# A minibinder at the strand edge of a thermonuclease family protein

The starting design is a 90-residue minibinder that lays its fifth strand alongside a strand of its target, a thermonuclease family protein from Alphaproteobacteria. All structures and binding changes described here are computed, not measured.

Target sequence: MDGDTLATAGGRLRIHGIDAPESDQTCRRGGQAYACGEAARRALAALPGNGRLTCEALDTDRYGRRVVRCRNAGGLDIGRELVRQGWAVAFARYAEDYAAEANEARAARRGLWDGSFENPADWRARHRP

Starting binder: MNLSYSEEELEEIIKGLDPDNIHLSDDEDNPFRKPIKGNLGEDEGIAVYKDEDGDFALSVWTKKIIHIEKITKEEYEKIAKKMLAVLEKQ

Structure prediction before any mutation:
């Protein structure tokens, strides 16, 4: 799917409060374009590992997706870890919730921060009529 | 088997569900990969499927809690056999 949504046979699970590059979004690193949407998706796919991912359903959005917080078998909040790795940003409404993780990713130049990127919401507005 | 669920737990879950909430899929050609009616949080269910990475996965859910884990092909086949036994009885 993409870096902030898990596709399951039971439906799509939207990770609360974060926004990852769209699946077809490109970004820049070292003066070159790269597929940052695919990189973010791979980062998400790796976080559950081989153990059980446990997701708490918080709401249903207007697209029928359940809005969730998920933890892997080690107790790691995968949404926070995506922000800490630099593969997602927080929506402005939730920015303080993720401030520590965002600051860490930016300071260490991780993921999207190892270059430049258009905020996913802005990119989506230009590419999704 | 490294599943988070025992075989007995899976049998009880499968037998206790409405057959419409038992989902078996391993690729895009399977009709159970079409959009699922209803929301996960409003239903209980179980699914085995092939994820976007090509790995097999098991999901078990209630209205508020969703569990997802990757499984081996052997585990997928065992769980699918249990599902089919219930689904064929109608």
């Amino acid at each position: 799917m993409d870096g902030d949504t898990l596709a399951t046979a039971g439906g799509r699970l939207r990770i609360h409060g974060i926004d990852a590059p769209e699946s077809d979004q490109t970004c820049r690193r070292g003066g070159q374009a790269y597929a940052c949407g695919e990189a973010a998706r791979r980062a998400l796919a790796a976080l559950p590992g081989n153990g059980r991912l446990t997701c708490e359903a918080l709401d249903t959005d207007r697209y029928g997706r359940r809005v969730v917080r998920c933890r892997n078998a080690g107790g790691l909040d995968i949404g926070r870890e995506l922000v800490r790795q630099g593969w997602a940003v927080a929506f402005a409404r939730y920015a303080e919730d993720y401030a520590a993780e965002a600051n860490e990713a930016r300071a260490a130049r991780r993921g999207l921060w190892d270059g430049s990127f258009e905020n996913p919401a802005d990119w989506r507005a230009r590419h999704r009529p | 088997m490294n599943l988070s669920y025992s075989e007995e737990e899976l049998e009880e879950i499968i037998k206790g569900l409405d057959p419409d909430n038992i989902h078996l899929s391993d690729d895009e050609d399977n009709p159970f990969r079409k959009p699922i009616k209803g929301n996960l949080g409003e239903d209980e269910g179980i699914a085995v499927y092939k994820d976007e990475d090509g790995d097999f996965a098991l999901s078990v859910w209630t209205k508020k809690i969703i569990h997802i884990e990757k499984i081996t092909k052997e585990e997928y086949e065992k769980i699918a056999k249990k599902m089919l036994a219930v689904l064929e009885k109608q």

Binder K64, I66 and I68 form backbone hydrogen bonds with target A57, C55 and L53, respectively. The I66 side chain rests against target L13, and I68 against target T8. Binder Y49 and W61 cover the target's T8–G10 turn, while binder S4, Y5 and H67 meet target R52.

Each variant is built on the parent, the best design so far. Substitutions always refer to the binder.

## 1. Positions 32 and 62

Once F32→Y and T62→N are made, the binder is predicted to grip about as tightly as the parent. Neither loop position holds a steady target contact before or after, which may explain the tolerance. Binder S4 gains a hydrogen bond to target R52, but the parent is retained.

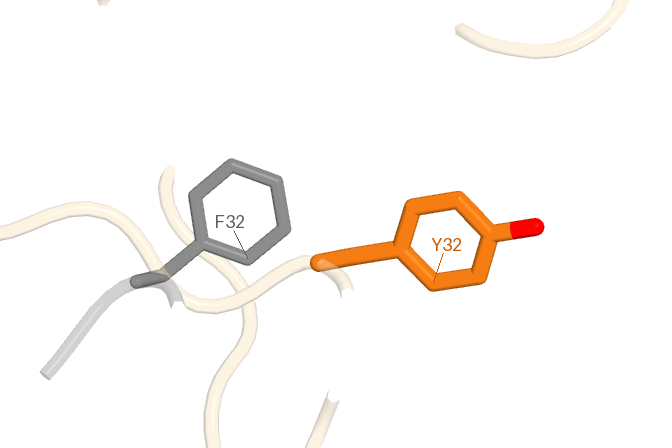
F32→Y, with the old binder overlaid on the new pose and no target residue near enough to draw; close-ups show old side chains in gray, new ones in orange and target residues in blue. Dashes in these pictures mark polar contacts in a single prediction; the text follows the consensus of the predictions, so the two can differ.

## 2. Positions 52 and 68

With E52→L and I68→W, predicted binding ends up worse. Leucine loses the binder loop's contact with target M1. Tryptophan keeps the backbone bond to target L53 but trades target T8 for P48, suggesting that its ring fits poorly where isoleucine sat. Either change could be responsible, and neither is kept.

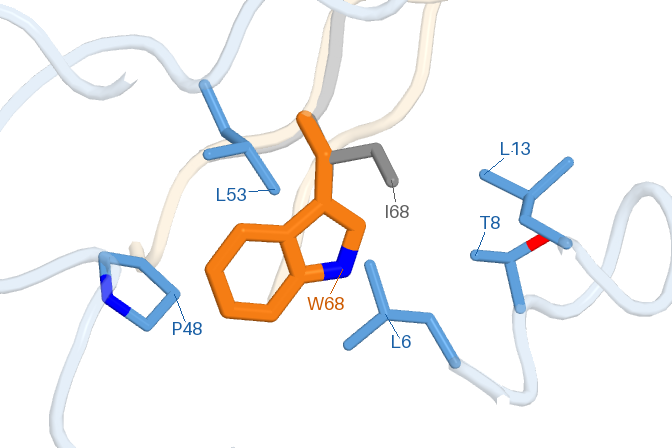
I68→W with target T8, L13, P48 and L53.

## 3. Positions 49 and 64

After Y49→L and K64→T, the binder likely binds far more loosely, so the parent stands. Leucine on the third strand still meets target T8 and A9, and threonine keeps the loop's backbone bond to target A57. The contacts leave the loss unexplained.

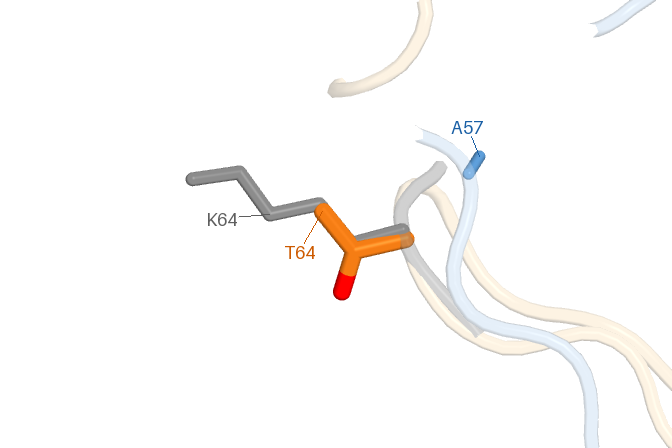
K64→T beside target A57.

## 4. Positions 39, 42, 68 and 69

Per the model, N39→L, E42→R, I68→F and E69→P probably impair recognition severely. No reliable complex emerges, and the variant is dropped. In the parent, binder N39 has no steady target contact and E42 only grazes target R66. The other two substitutions fall in the pairing strand, which a bulky ring and a proline, lacking an amide hydrogen, could distort.

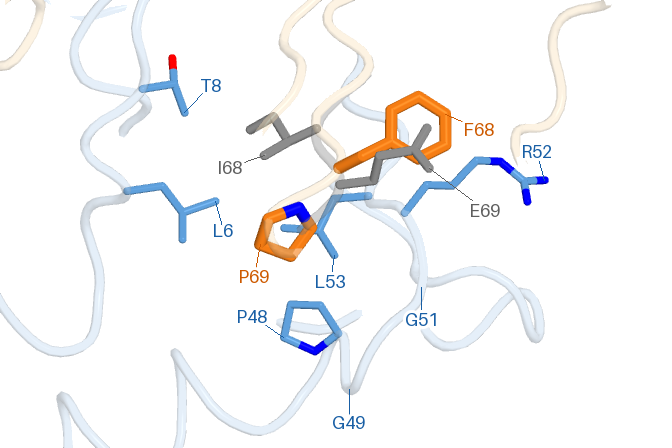
I68→F and E69→P near target T8, G51, R52 and L53.

## 5. Positions 4, 5, 68 and 70

For S4→G, Y5→L, I68→F and K70→Y, the prediction is much weaker binding. The binder's N-terminal loop largely releases target R52. Phenylalanine keeps the backbone bond to target L53 but loses isoleucine's packing against T8 and L53, while tyrosine only skims target G49–G51. The pose shifts, and the parent remains.

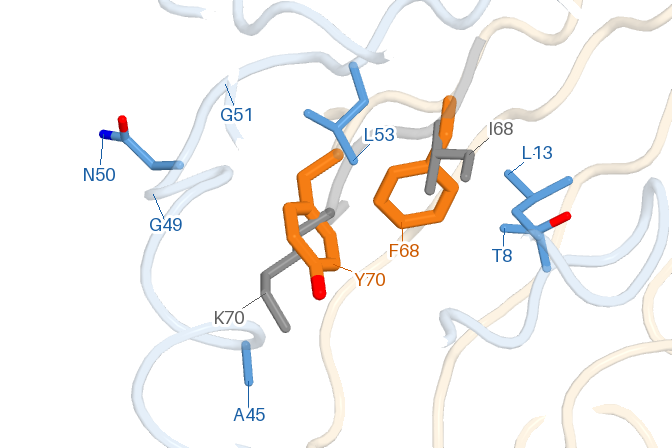
I68→F and K70→Y with target T8, L13, G49–G51 and L53.

## 6. Positions 5 and 70

Once Y5→K and K70→P are made, the binder is expected to grip more loosely than the parent. Proline settles against target N50 and G51, but binder positions 4 and 5 both lose target R52. Lysine's positive charge may be unwelcome near that arginine. The pair is discarded.

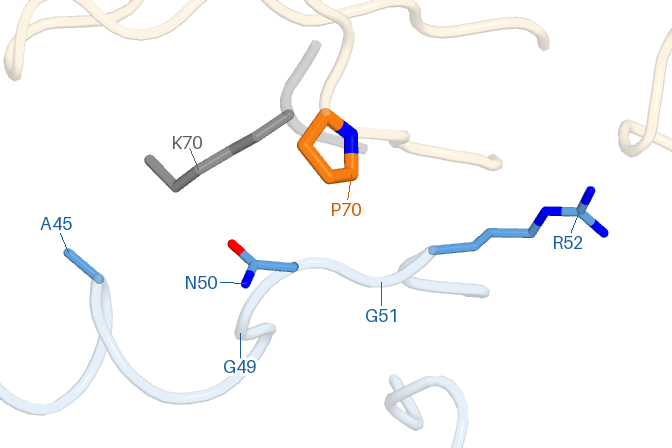
K70→P beside target G49, N50, G51 and R52.

## 7. Positions 5 and 68

As for Y5→H and I68→N, the modelled binder ends up binding about as well as before. Histidine loses target R52, but binder E69 gains a salt bridge to it, perhaps compensating. Asparagine, close to isoleucine in size, preserves the contact with target T8 and the backbone bond to L53. The parent is unchanged.

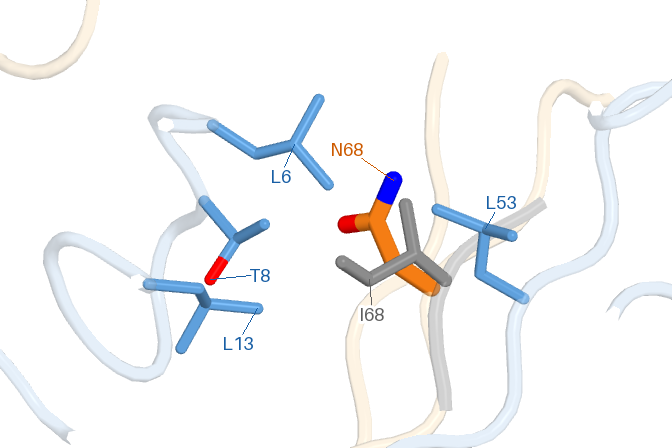
I68→N with target L6, T8, L13 and L53.

## 8. Positions 36, 65, 66 and 70

After I36→V, I65→V, I66→M and K70→L, predicted binding is far looser, with no dependable placement on the target. In the parent, which is retained, binder I65 contacts target E56 and I66 contacts L13 and C55; the other two positions contribute little directly. Replacing branched I66 with flexible methionine may unsettle the strand, though its effect is not isolated.

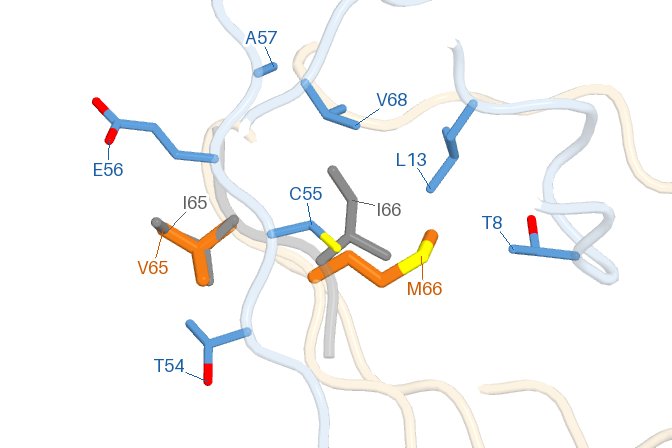
I66→M and I65→V near target L13 and T54–A57.

## 9. Positions 30, 43, 59 and 64

Per the model, N30→E, D43→N, S59→V and K64→D probably enhance recognition, and this variant becomes the parent. Valine on the fourth strand reaches target T8, adding a nonpolar contact that serine lacked. Aspartate keeps the backbone bond to target A57, and its charge may suit nearby target R66, which asparagine now brushes. Binder E30 makes no steady contact. No substitution can be credited alone.

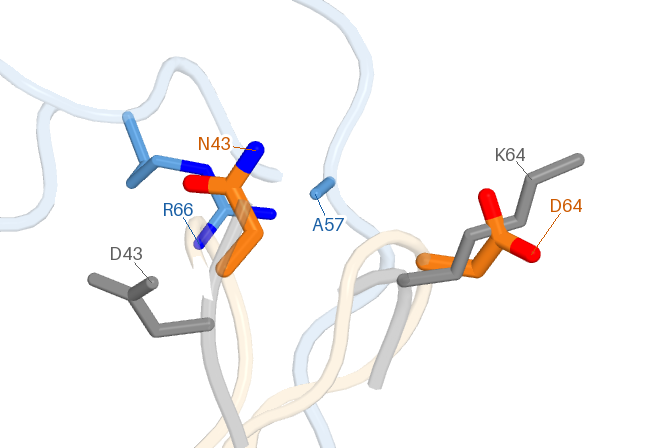
K64→D and D43→N with target A57 and R66.

## 10. Positions 4, 5, 63 and 64

The forecast for S4→I, Y5→K, K63→P and D64→N is much worse binding, and none is kept. Both N-terminal positions lose target R52. Asparagine still bonds to the backbone of target A57, but binder positions 62 and 63 lose their backbone bonds to target R66. Binder V59 and W61 also leave target T8 and G10, losses that new contacts elsewhere apparently cannot offset.

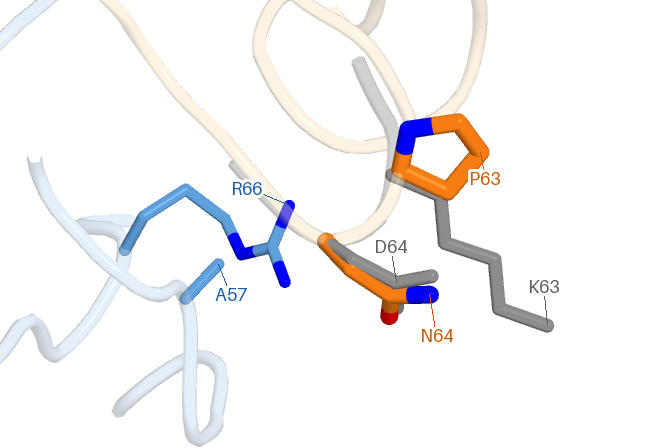
D64→N and K63→P with target A57 and R66.

## 11. Positions 4, 52, 65 and 69

Once S4→Q, E52→Y, I65→V and E69→G are made, the predicted grip is far looser than the parent's. Glutamine still meets target R52, though binder Y5 and H67 lose it. Tyrosine rests against target M1 in place of glutamate's hydrogen bond to that backbone. Valine and glycine make only glancing contacts, as their predecessors did, but glycine may loosen the pairing strand. The parent stays.

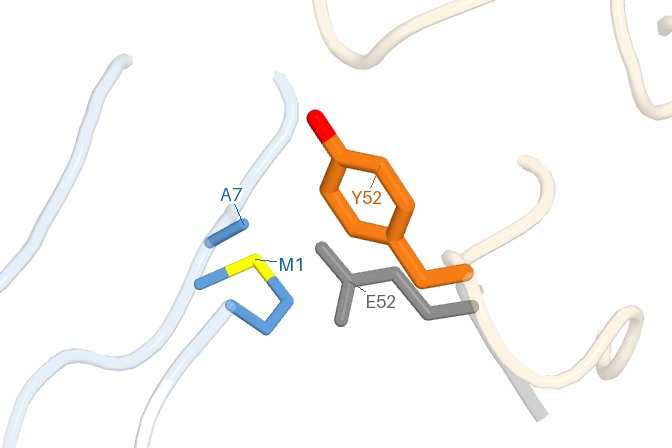
E52→Y beside target M1 and A7.

## 12. Positions 5, 47, 66 and 69

With Y5→F, A47→V, I66→A and E69→K, modelled binding ends up much worse, and the variant is set aside. Phenylalanine retains target R52, valine retains target A9, and lysine comes against R52, a like charge. Alanine keeps the backbone bond to target C55 but gives up packing against L13 and C55. This hollowing of a hydrophobic contact is a plausible contributor.

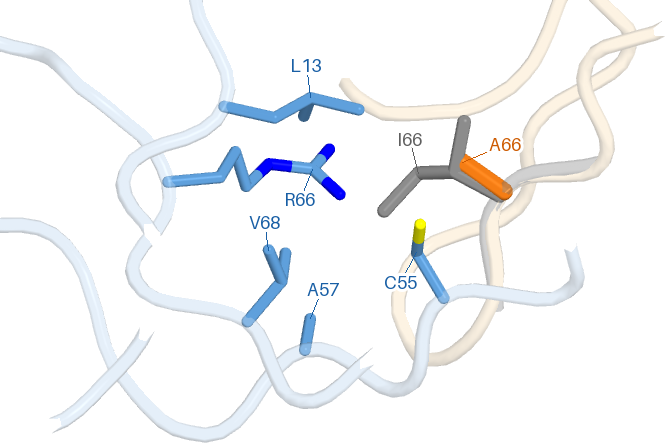
I66→A with target L13, C55, A57 and V68.

## 13. Positions 37, 49, 52 and 70

After K37→E, Y49→R, E52→K and K70→F, the binder likely binds far more loosely, and its pose is too uncertain to interpret. Arginine replaces the ring covering target T8 and A9, and lysine removes the carboxylate bonded to target M1; either could be costly. The two replaced lysines had only marginal contacts. The parent carries on.

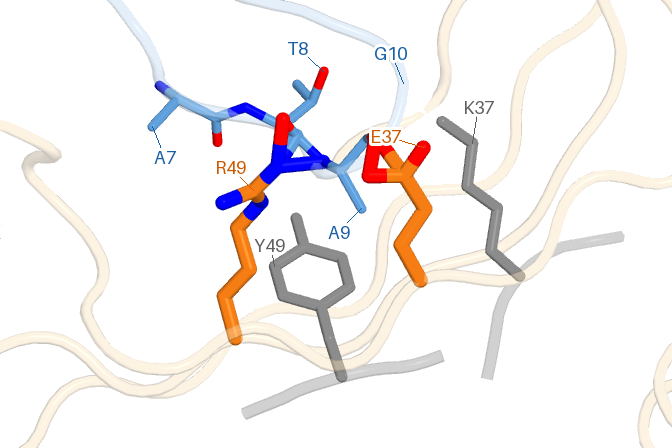
Y49→R and K37→E near target A7–G10.

## 14. Positions 43, 53, 65 and 68

Per the model, N43→Q, D53→K, I65→V and I68→M probably impair recognition greatly. Glutamine drifts from target R66, and the charge reversal removes binder D53's salt bridge with target R41. Valine remains peripheral. Methionine adds contact with target L13, yet the pose shifts and binder Y49 and V59 lose target T8. Nothing is carried forward.

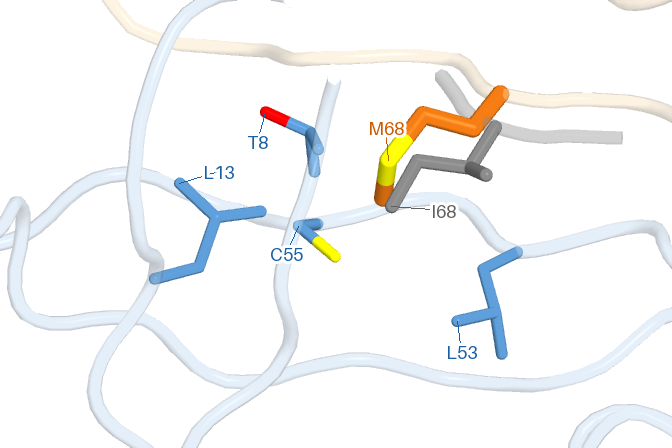
I68→M with target T8, L13, L53 and C55.

## 15. Positions 35 and 63

For P35→A and K63→P, the prediction is better binding, and the variant becomes the parent. Alanine on the second strand gives up a faint contact with target A9, while proline keeps the loop's backbone bond to target R66. The contacts offer no clear explanation. Proline may stiffen the loop and removes a positive charge near the arginine, but the same substitution accompanied a large predicted loss in variant 10, so context seems to matter.

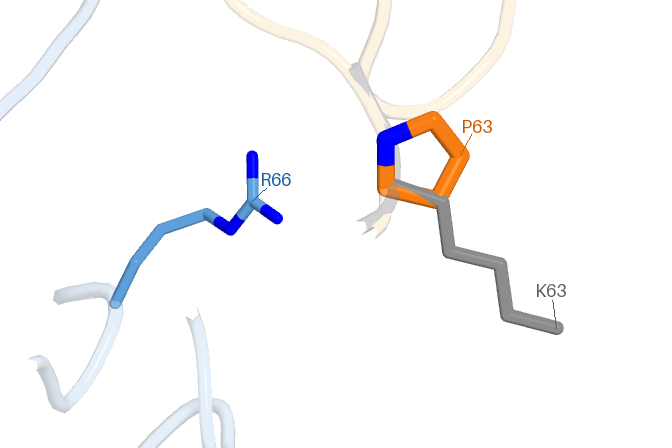
K63→P beside target R66.

## 16. Positions 49, 52, 64 and 67

Once Y49→R, E52→F, D64→E and H67→Y are made, the binder is expected to grip far more loosely, so the parent stands. Glutamate keeps the backbone bond to target A57, and tyrosine retains target R52 and T54. However, arginine loses target T8, phenylalanine misses target M1, and binder F32 leaves target T8 and A9. Uncovering this turn may account for much of the loss.

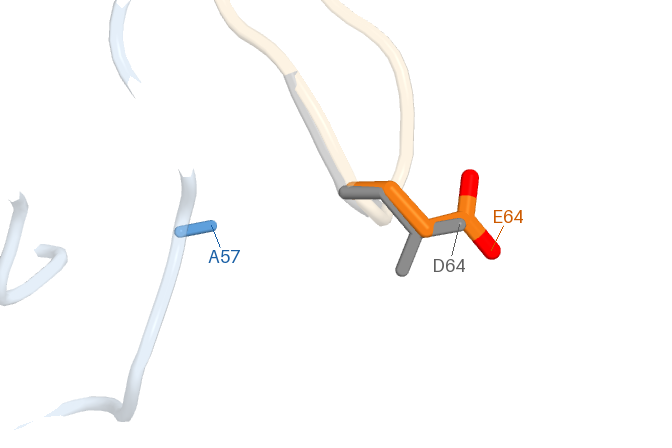
D64→E beside target A57.

## The resulting design

The best design is variant 15, carrying N30→E, P35→A, D43→N, S59→V, K63→P and K64→D. It is predicted to bind far better than the starting design, with a confidently modelled interface.

Final binder: MNLSYSEEELEEIIKGLDPDNIHLSDDEDEPFRKAIKGNLGENEGIAVYKDEDGDFALVVWTPDIIHIEKITKEEYEKIAKKMLAVLEKQ

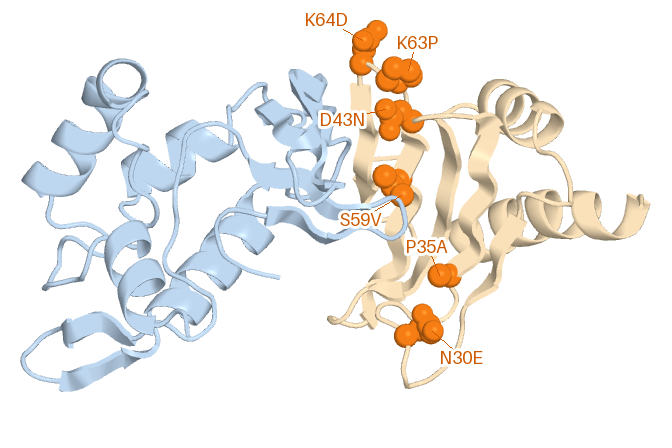
The final complex, with the target in pale blue, the binder in pale orange and the substituted side chains as orange spheres.

## What the target wants

The predictions favor a binder that pairs with the target's exposed strand, positions 64, 66 and 68 bonding to the backbone of target A57, C55 and L53. Isoleucine at binder 66 supplies hydrophobic packing against target L13. Position 68 appears to need a compact side chain that reaches target T8: isoleucine serves, and asparagine is tolerated alongside Y5→H.

The favored cover for the target's A7–G10 turn is aromatic and small nonpolar side chains, namely binder F32, A47, Y49, V59 and W61. Near target R66, the best design uses neutral N43, backbone bonds from T62 and P63, and acidic D64. Binder S4, Y5 and H67 attend target R52.

The predictions argue against larger residues at binder 68, replacing Y49, E52, I65, I66 or K70, and placing lysine near target R52. Every substitution was made in combination with others, so these preferences remain inferences.